Designing a nanobody against a Berkelbacteria PEBP family protein

The target is a PEBP family protein from Candidatus Berkelbacteria. Its sequence is: MKLVSSDFQNNGELPAKFTCDGEGIWPNLQWSEFPAETKSFTFYLYDPDAPSGNFIHWFLINIPKEIVEIKSDEKPTCDELSNSSGKVGWYPPCPPSGKHRYVFEIFALSVEKLNISEIKNKTDLSSYILDSAQIIGLYQRK

The starting nanobody, numbered sequentially rather than by an antibody scheme, is: QVQLVESGGGLVQAGGSLRLSCAASGSLEDFIMIGWYRQAPGKQRELVAAIMSYGATYYADSVKGRFTLSRDNAKNTVYLQMNSLKPEDTAVYYCNVPHKGSYWGQGTQVTVSS

Predicted structure:
């Protein structure tokens, strides 16, 4: 499985327009080379360098198997779960200090639908994961 | 555009206290983060403390336990209470808000004498 962006390269700089210092929109993301048995996708963005650890910025489940792209600033068909701020939806990268890794992850799942009430974290997906991929954007506030 | 005005700096003896204020031109609830930074002569600007929109606070290790961030949403003002001040706390203190750009105040001087 592969995950790429037209807006940044893996381990490259995340442009400021995708952060609190810019427009605060999300970048383009595209995935491919997933198992034929795939029935849905889950998307997960987190910051492992956050002072609290593993801050969840965006958590999408139940993405239909026909969808292989998240277009910049356009949500795909999905269910959005809470980010670590306690609100549903996208929380822009906004590191208080230092250069942080923003880890964009896509999971190919063996099930068509997850029960929203049973999923709190990506660790709740473990029994359904067929394959995964990630791309990392780096950002430091200037 | 966001305008930020710092105040409350001054000269203080080591072990003393100061309270810095950052008045913002907009509602504090609209900002994803509000931070205090400081810059000593010849040094790079460093984070002192930050408060996130969801209420979490972050402090530099050098100020933990001595400095306290708070905010007054009715006055659109963020405060930095600085206790047990040391000569190494001497710097210009800036507040900062990321809001479709990065906005800085003019700074307020804090000088701690031994």
């Amino acid at each position: 499985m592969k995950l790429v962006s037209s807006d940044f390269q893996n381990n490259g700089e995340l442009p400021a327009k995708f952060t609190c210092d810019g427009e605060g929109i999300w970048p383009n993301l595209q995935w491919s080379e997933f198992p034929a048995e795939t029935k849905s996708f889950t998307f997960y963005l987190y910051d492992p360098d956050a002072p609290s650890g593993n801050f969840i910025h965006w958590f999408l489940i139940n993405i239909p198997k026909e969808i292989v792209e998240i277009k910049s600033d356009e949500k795909p068909t999905c269910d959005e779960l809470s980010n670590s701020s306690g609100k549903v939806g996208w929380y822009p990268p906004c590191p208080p200090s230092g250069k942080h890794r923003y880890v964009f992850e896509i999971f190919a799942l063996s099930v068509e639908k997850l029960n929203i009430s049973e999923i709190k974290n990506k660790t709740d997906l473990s029994s359904y994961i067929l394959d995964s991929a990630q791309i990392i954007g780096l950002y430091q506030r200037k | 555009q966001v305008q930020l005005v710092e105040s409350g700096g001054g000269l203080v003896q080591a072990g003393g206290s100061l309270r810095l204020s950052c008045a913002a031109s907009g509602s504090l609830e609209d900002f994803i983060m509000i931070g205090w930074y400081r810059q000593a002569p010849g040094k790079q600007r460093e984070l002192v403390a930050a408060i996130m929109s969801y209420g979490a606070t972050y402090y530099a290790d050098s100020v933990k336990g001595r400095f306290t961030l708070s905010r007054d949403n009715a006055k659109n003002t963020v405060y930095l209470q600085m206790n047990s001040l040391k000569p190494e706390d001497t710097a210009v203190y800036y507040c900062n808000v990321p809001h479709k750009g990065s906005y800085w105040g003019q700074g307020t001087q804090v000088t701690v004498s031994s």

The site on the target is mostly loops. It offers rings and nonpolar surface at C20, P51, Y91, P92, C94, P96 and the strand residue F55, alongside polar D21, S85, S97 and R141. All structures and binding effects here are computed, and only experiments could confirm them.

What does N96→Y + S102→D do to the starting nanobody? In CDR3, N96 hydrogen-bonds to target R141, and S102 grazes target D21 and R141. The variant is predicted to bind far worse and is dropped. No reliable pose emerges, though tyrosine may be too bulky to preserve the bond.

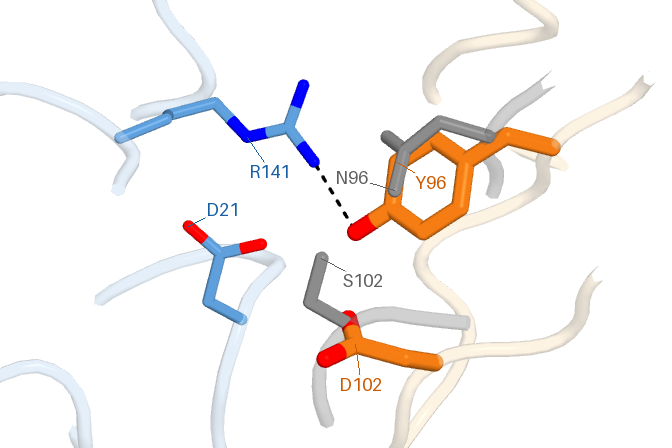
N96→Y + S102→D beside target D21 and R141, with old side chains in gray, new ones in orange and target residues in blue. Here and below, any dashes link polar atoms that lie close in one sampled model; only those that persist from model to model count as bonds in the text.

What about Y58→W? This CDR2 tyrosine rests on target P51 and P96. The predicted effect is negative, so the start remains the running best. The binder's placement is uncertain; perhaps the larger ring fits poorly against the prolines.

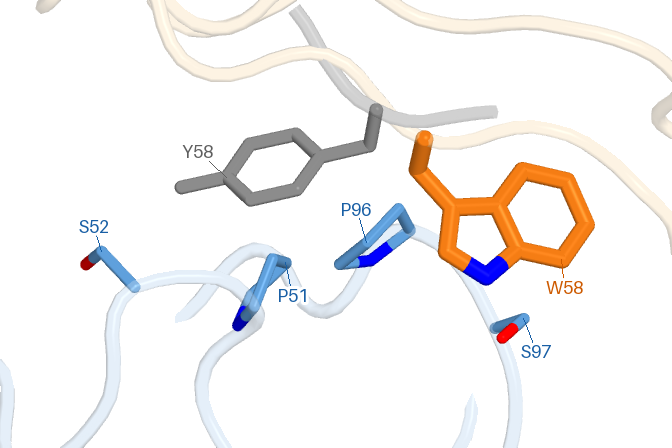
Y58→W with target P51, S52, P96 and S97.

How does M52→F + Y58→D fare? In CDR2, M52 skims target Y91 and C94, while Y58 covers target P51 and P96. The pair is predicted to bind better and is kept. Binder F52 now lies against target P96, and D58 retains both proline contacts. Aromatic rings pair well with proline, which may explain the gain, but neither change is tested alone.

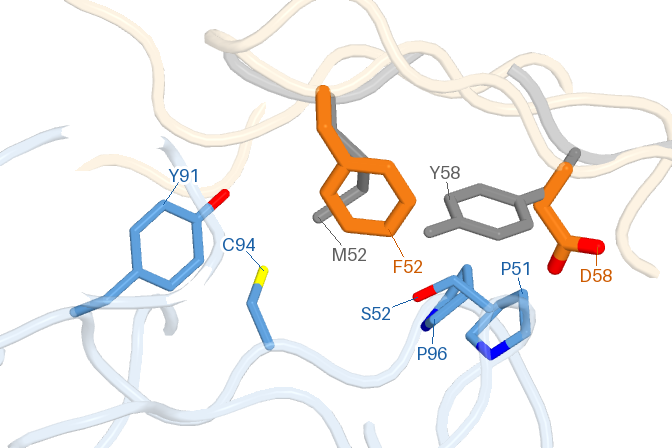
M52→F + Y58→D near target P51, Y91, C94 and P96.

What follows from M33→I + H99→R? M33 in CDR1 contacts target C94 and P96, and H99 in CDR3 brushes target C20. The predicted effect is strongly negative, and the pair is discarded. Without a dependable pose, both isoleucine's branching near the backbone and arginine's charge remain possible causes.

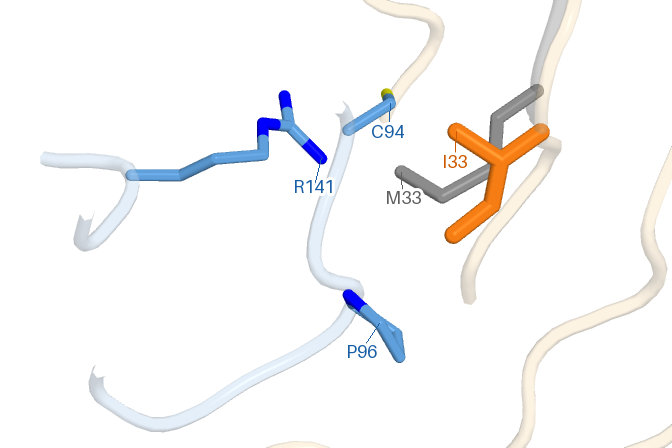
M33→I with target C94, P96 and R141.

What happens with I32→Y + P98→A? I32 in CDR1 sits against target C20, Y91, P92 and C94, with a backbone hydrogen bond to that tyrosine. P98 in CDR3 meets target C20, C94 and R141. This design is predicted to bind better and becomes the running best. Binder Y32 keeps the old contacts except target C94, while A98 rests only on target C20. Binder S53 gains a hydrogen bond to target Y91, and binder G101 shifts its backbone bonding from target D21 to C20 and G22. Together the changes may let the loops settle more closely.

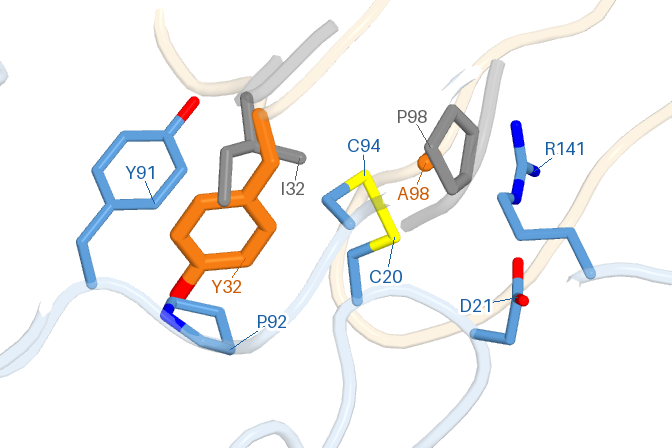
I32→Y + P98→A among target C20, Y91, P92, C94 and R141.

And Y54→P + K100→P? Y54 in CDR2 lies against target F55, S85 and Y91, while K100 in CDR3 lightly touches target C20, G22 and E23. The variant is predicted to bind far worse and is set aside. It has no trustworthy pose, possibly because the prolines remove a useful aromatic ring and constrain two loops.

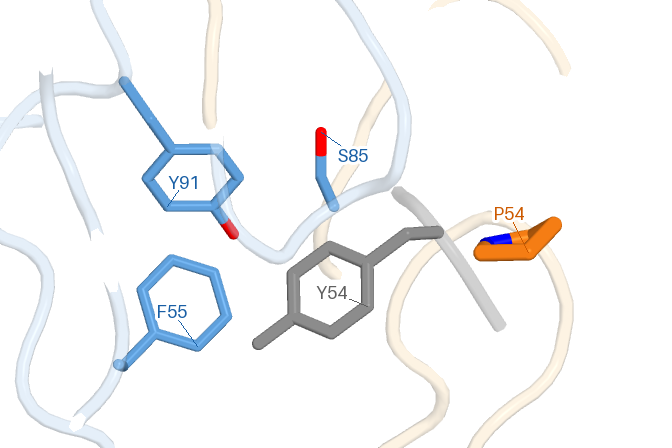
Y54→P beside target F55, S85 and Y91.

What does Y54→L do alone? It replaces the ring beside target F55, S85 and Y91 with a branched aliphatic chain. The predicted effect is strongly negative, so tyrosine stays. No convincing complex forms in the model, suggesting that hydrophobicity alone is insufficient here.

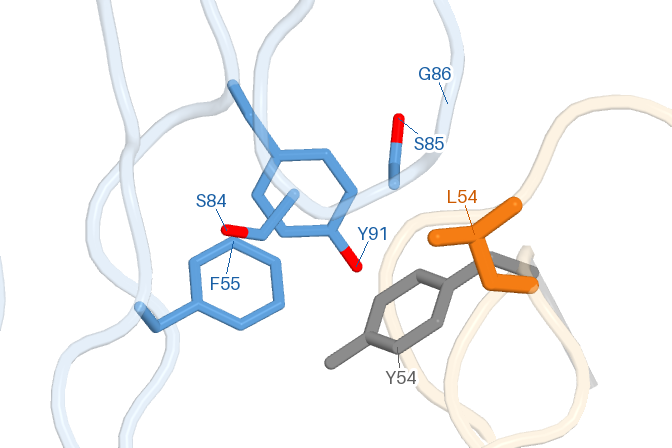
Y54→L with target F55, S84, S85, G86 and Y91.

How does Y54→F compare? Only the hydroxyl is removed from the ring on that same patch. Predicted binding is about unchanged, and the running best stands. Phenylalanine keeps the ring's contacts, although binder S53 loses its bond to target Y91. The ring appears to matter more than the hydroxyl.

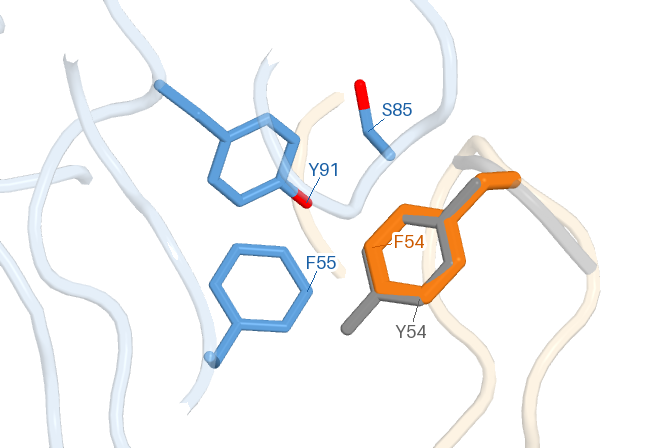
Y54→F next to target F55, S85 and Y91.

What about Y54→G? This removes the whole side chain facing target F55, S85 and Y91. The variant is predicted to bind worse and is not kept. Glycine only grazes target S85, and binder S53 again loses its bond. Lost ring packing is the likely cost, though the contacts do not explain why leucine fares worse still.

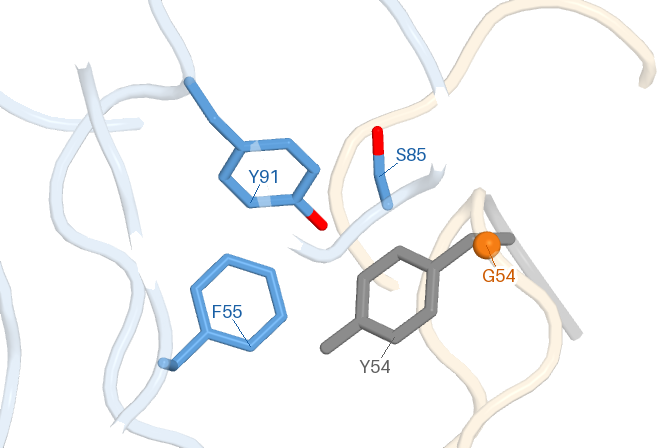
Y54→G with target F55, S85 and Y91.

What comes of M33→L + H99→S? Binder M33 rests on target C94 and P96, with H99 at the edge of target C20. The predicted effect is positive, and both changes carry forward. The new residues have the same partners, so contacts do not explain the gain. Leucine might fill the space with less flexibility than methionine, but serine could also contribute.

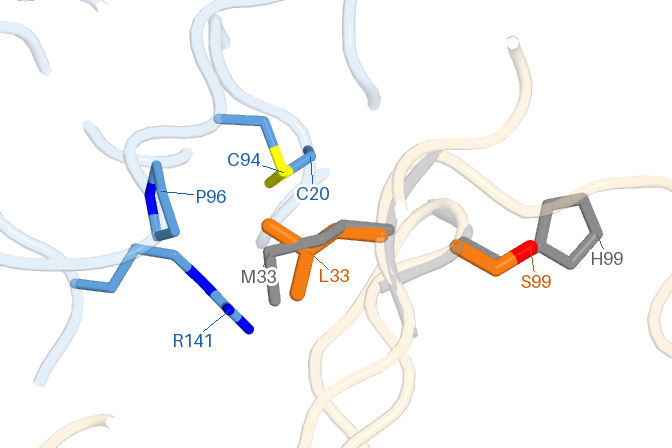
M33→L + H99→S near target C20, C94, P96 and R141.

How does D58→Y + N96→Q turn out? Binder D58 contacts target P51 and P96, and N96 bonds to target R141. The pair is predicted to bind far worse and is dropped. Binder Q96 keeps the bond, while Y58 leaves target P51, lying on P96 and S97 and bonding to the latter. Elsewhere, hydrogen bonds from binder Y37 to the target P96 backbone and from binder S102 to target R141 disappear, as does binder L47's contact with target S97. The larger side chains may displace their neighbours.

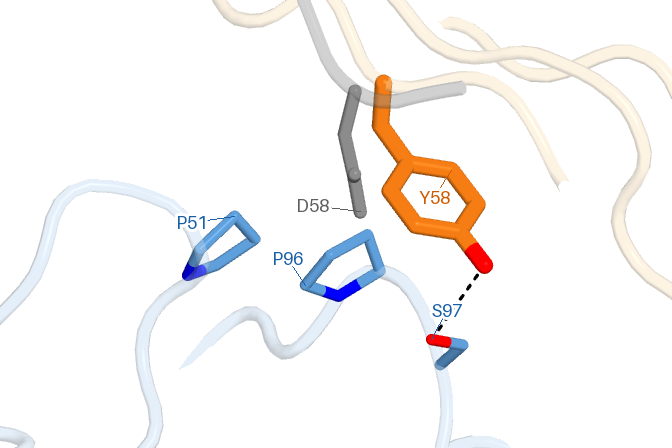
D58→Y beside target P51, P96 and S97.

What is the effect of Y54→D + D58→E? Binder Y54 covers target F55, S85 and Y91, and D58 meets target P51 and P96. The predicted effect is strongly negative, so neither is retained. Binder D54 scarcely reaches its patch, while E58 keeps target P51 and trades P96 for a bond to S97. Binder S102 gains a bond to target D21, but G101 loses its bond to target C20. Losing the aromatic ring probably contributes, as the single changes there suggest.

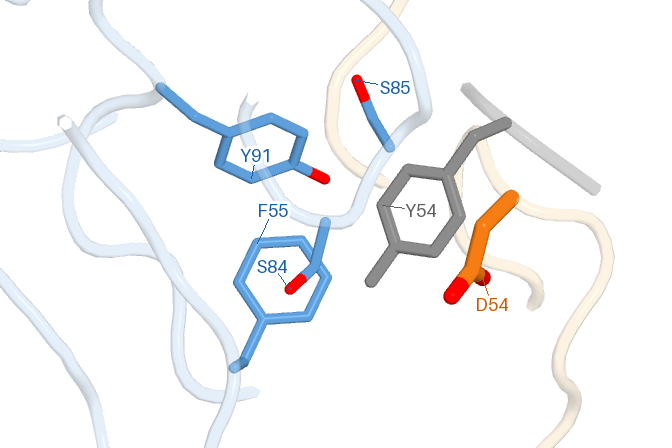
Y54→D with target F55, S84, S85 and Y91.

What does L33→F + S53→G bring? Binder L33 sits on target C94 and P96, and S53 bonds to target Y91. The design is predicted to bind far worse and is discarded. Binder F33 additionally reaches target R141, and S102 bonds to target D21, but G53 loses serine's bond. Binder L47 and D58 come away from target S97 and P96, respectively. The ring may wedge the surfaces apart.

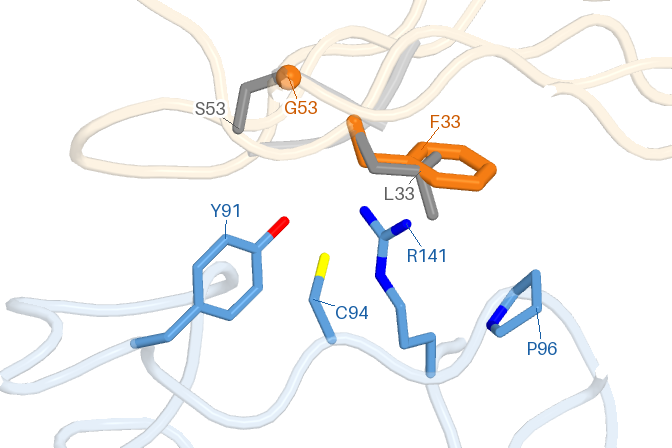
L33→F + S53→G near target Y91, C94, P96 and R141.

And L33→F + S99→K? The same leucine on target C94 and P96 changes along with a serine that skims target C20. The predicted effect is strongly negative, leaving the running best in place. Binder F33 again reaches target R141, and S102 bonds to target D21. However, binder Y37 loses its bond to target R141, and D58 leaves target P96. The repeated pattern suggests crowding by phenylalanine, though it is never isolated.

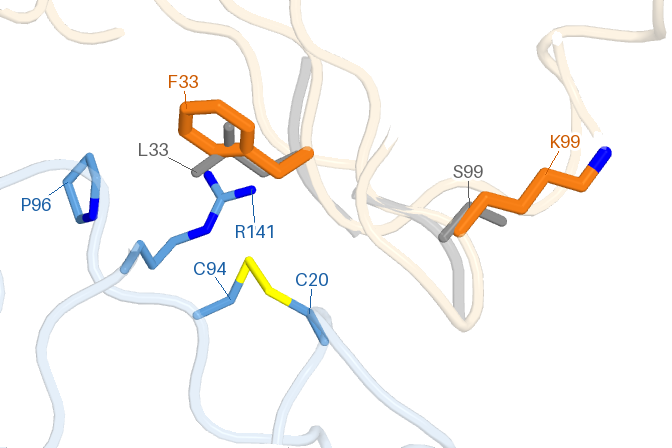
L33→F + S99→K with target C20, C94, P96 and R141.

What happens with F52→M + A98→F? Binder F52 leans on target P96, and A98 on target C20. The pair is predicted to bind far worse and is rejected. Binder M52 contacts target P51 and P96, and F98 spreads across target C20, P92 and C94. Meanwhile, binder Y32 and G101 lose their hold on target C20, and S102 its packing against target D21. The new ring may compete for space its neighbours need.

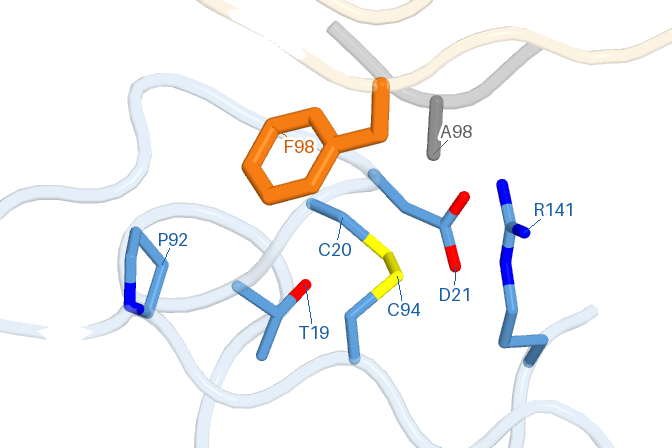
A98→F among target C20, D21, P92, C94 and R141.

How does S53→D fare? The binder's serine hydrogen-bonds to target Y91. The variant is predicted to bind better and becomes the running best. Aspartate keeps the bond and also nestles against that tyrosine. The added contact, and a carboxylate's ability to accept a hydroxyl's hydrogen bond, plausibly account for the gain.

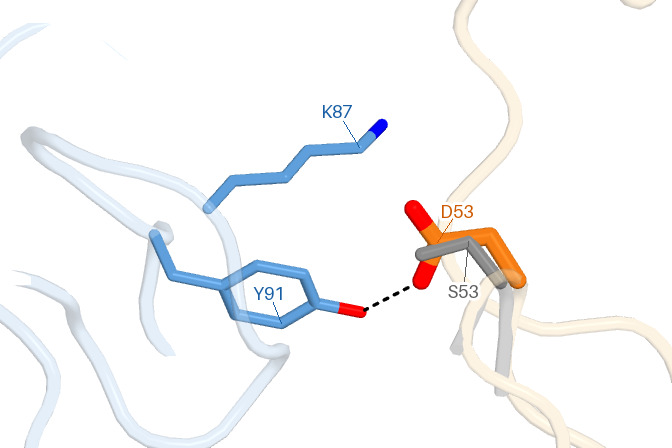
S53→D beside target K87 and Y91.

What about D53→W + K100→Q? Binder D53 engages target Y91, and the K100 backbone now bonds to that of target C20. The predicted effect is strongly negative, and the pair is dropped. Binder W53 lies against target K87 instead, and Q100 only brushes target C20, G22 and E23. A new backbone bond from binder G101 to target G22 apparently cannot offset the lost ones.

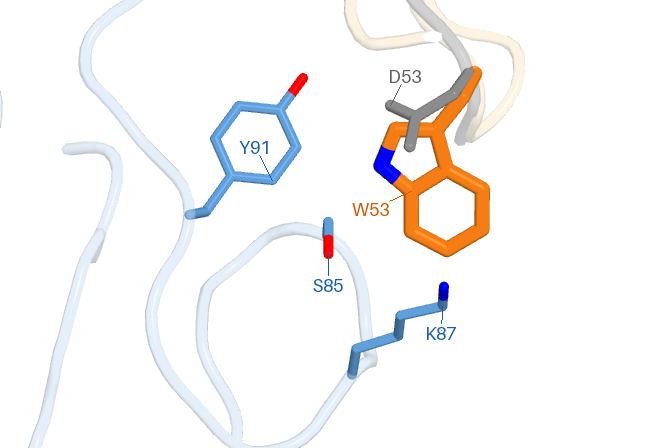
D53→W with target S85, K87 and Y91.

The best design overall carries I32→Y + M33→L + M52→F + S53→D + Y58→D + P98→A + H99→S. It has a confidently modelled interface and is predicted to bind far better than the start. Its sequence is: QVQLVESGGGLVQAGGSLRLSCAASGSLEDFYLIGWYRQAPGKQRELVAAIFDYGATDYADSVKGRFTLSRDNAKNTVYLQMNSLKPEDTAVYYCNVASKGSYWGQGTQVTVSS

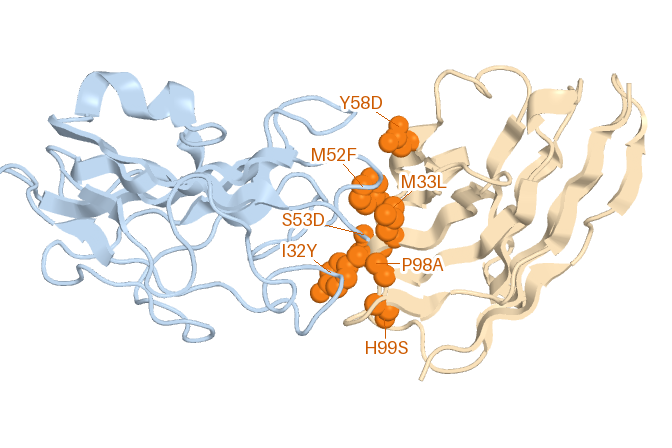
The whole final complex, with the target in pale blue, the binder in pale orange and the side chains that differ from the start as orange spheres.

The predictions favor an aromatic ring at binder position 54 against target F55 and Y91, and aspartate at binder 53 bonding to target Y91. Single changes support both. Paired changes favor binder Y32 and a small A98 around target C20, with binder L33, F52 and D58 around target P96 and a small S99 at the edge. In the best model, binder Y37, N96 and S102 hydrogen-bond to target R141, and the binder backbone at 100 and 101 pairs with target C20. The framework adds L47 against target P96 and S97, and R45 bonded to the target K142 backbone.

The predictions disfavor removing the ring at binder 54 or placing tryptophan at 58. Less certainly, since these changes come in pairs, they also disfavor bulkier residues at binder 33, 53, 96 and 98, isoleucine at 33, long positive side chains at 99, and prolines at 54 and 100.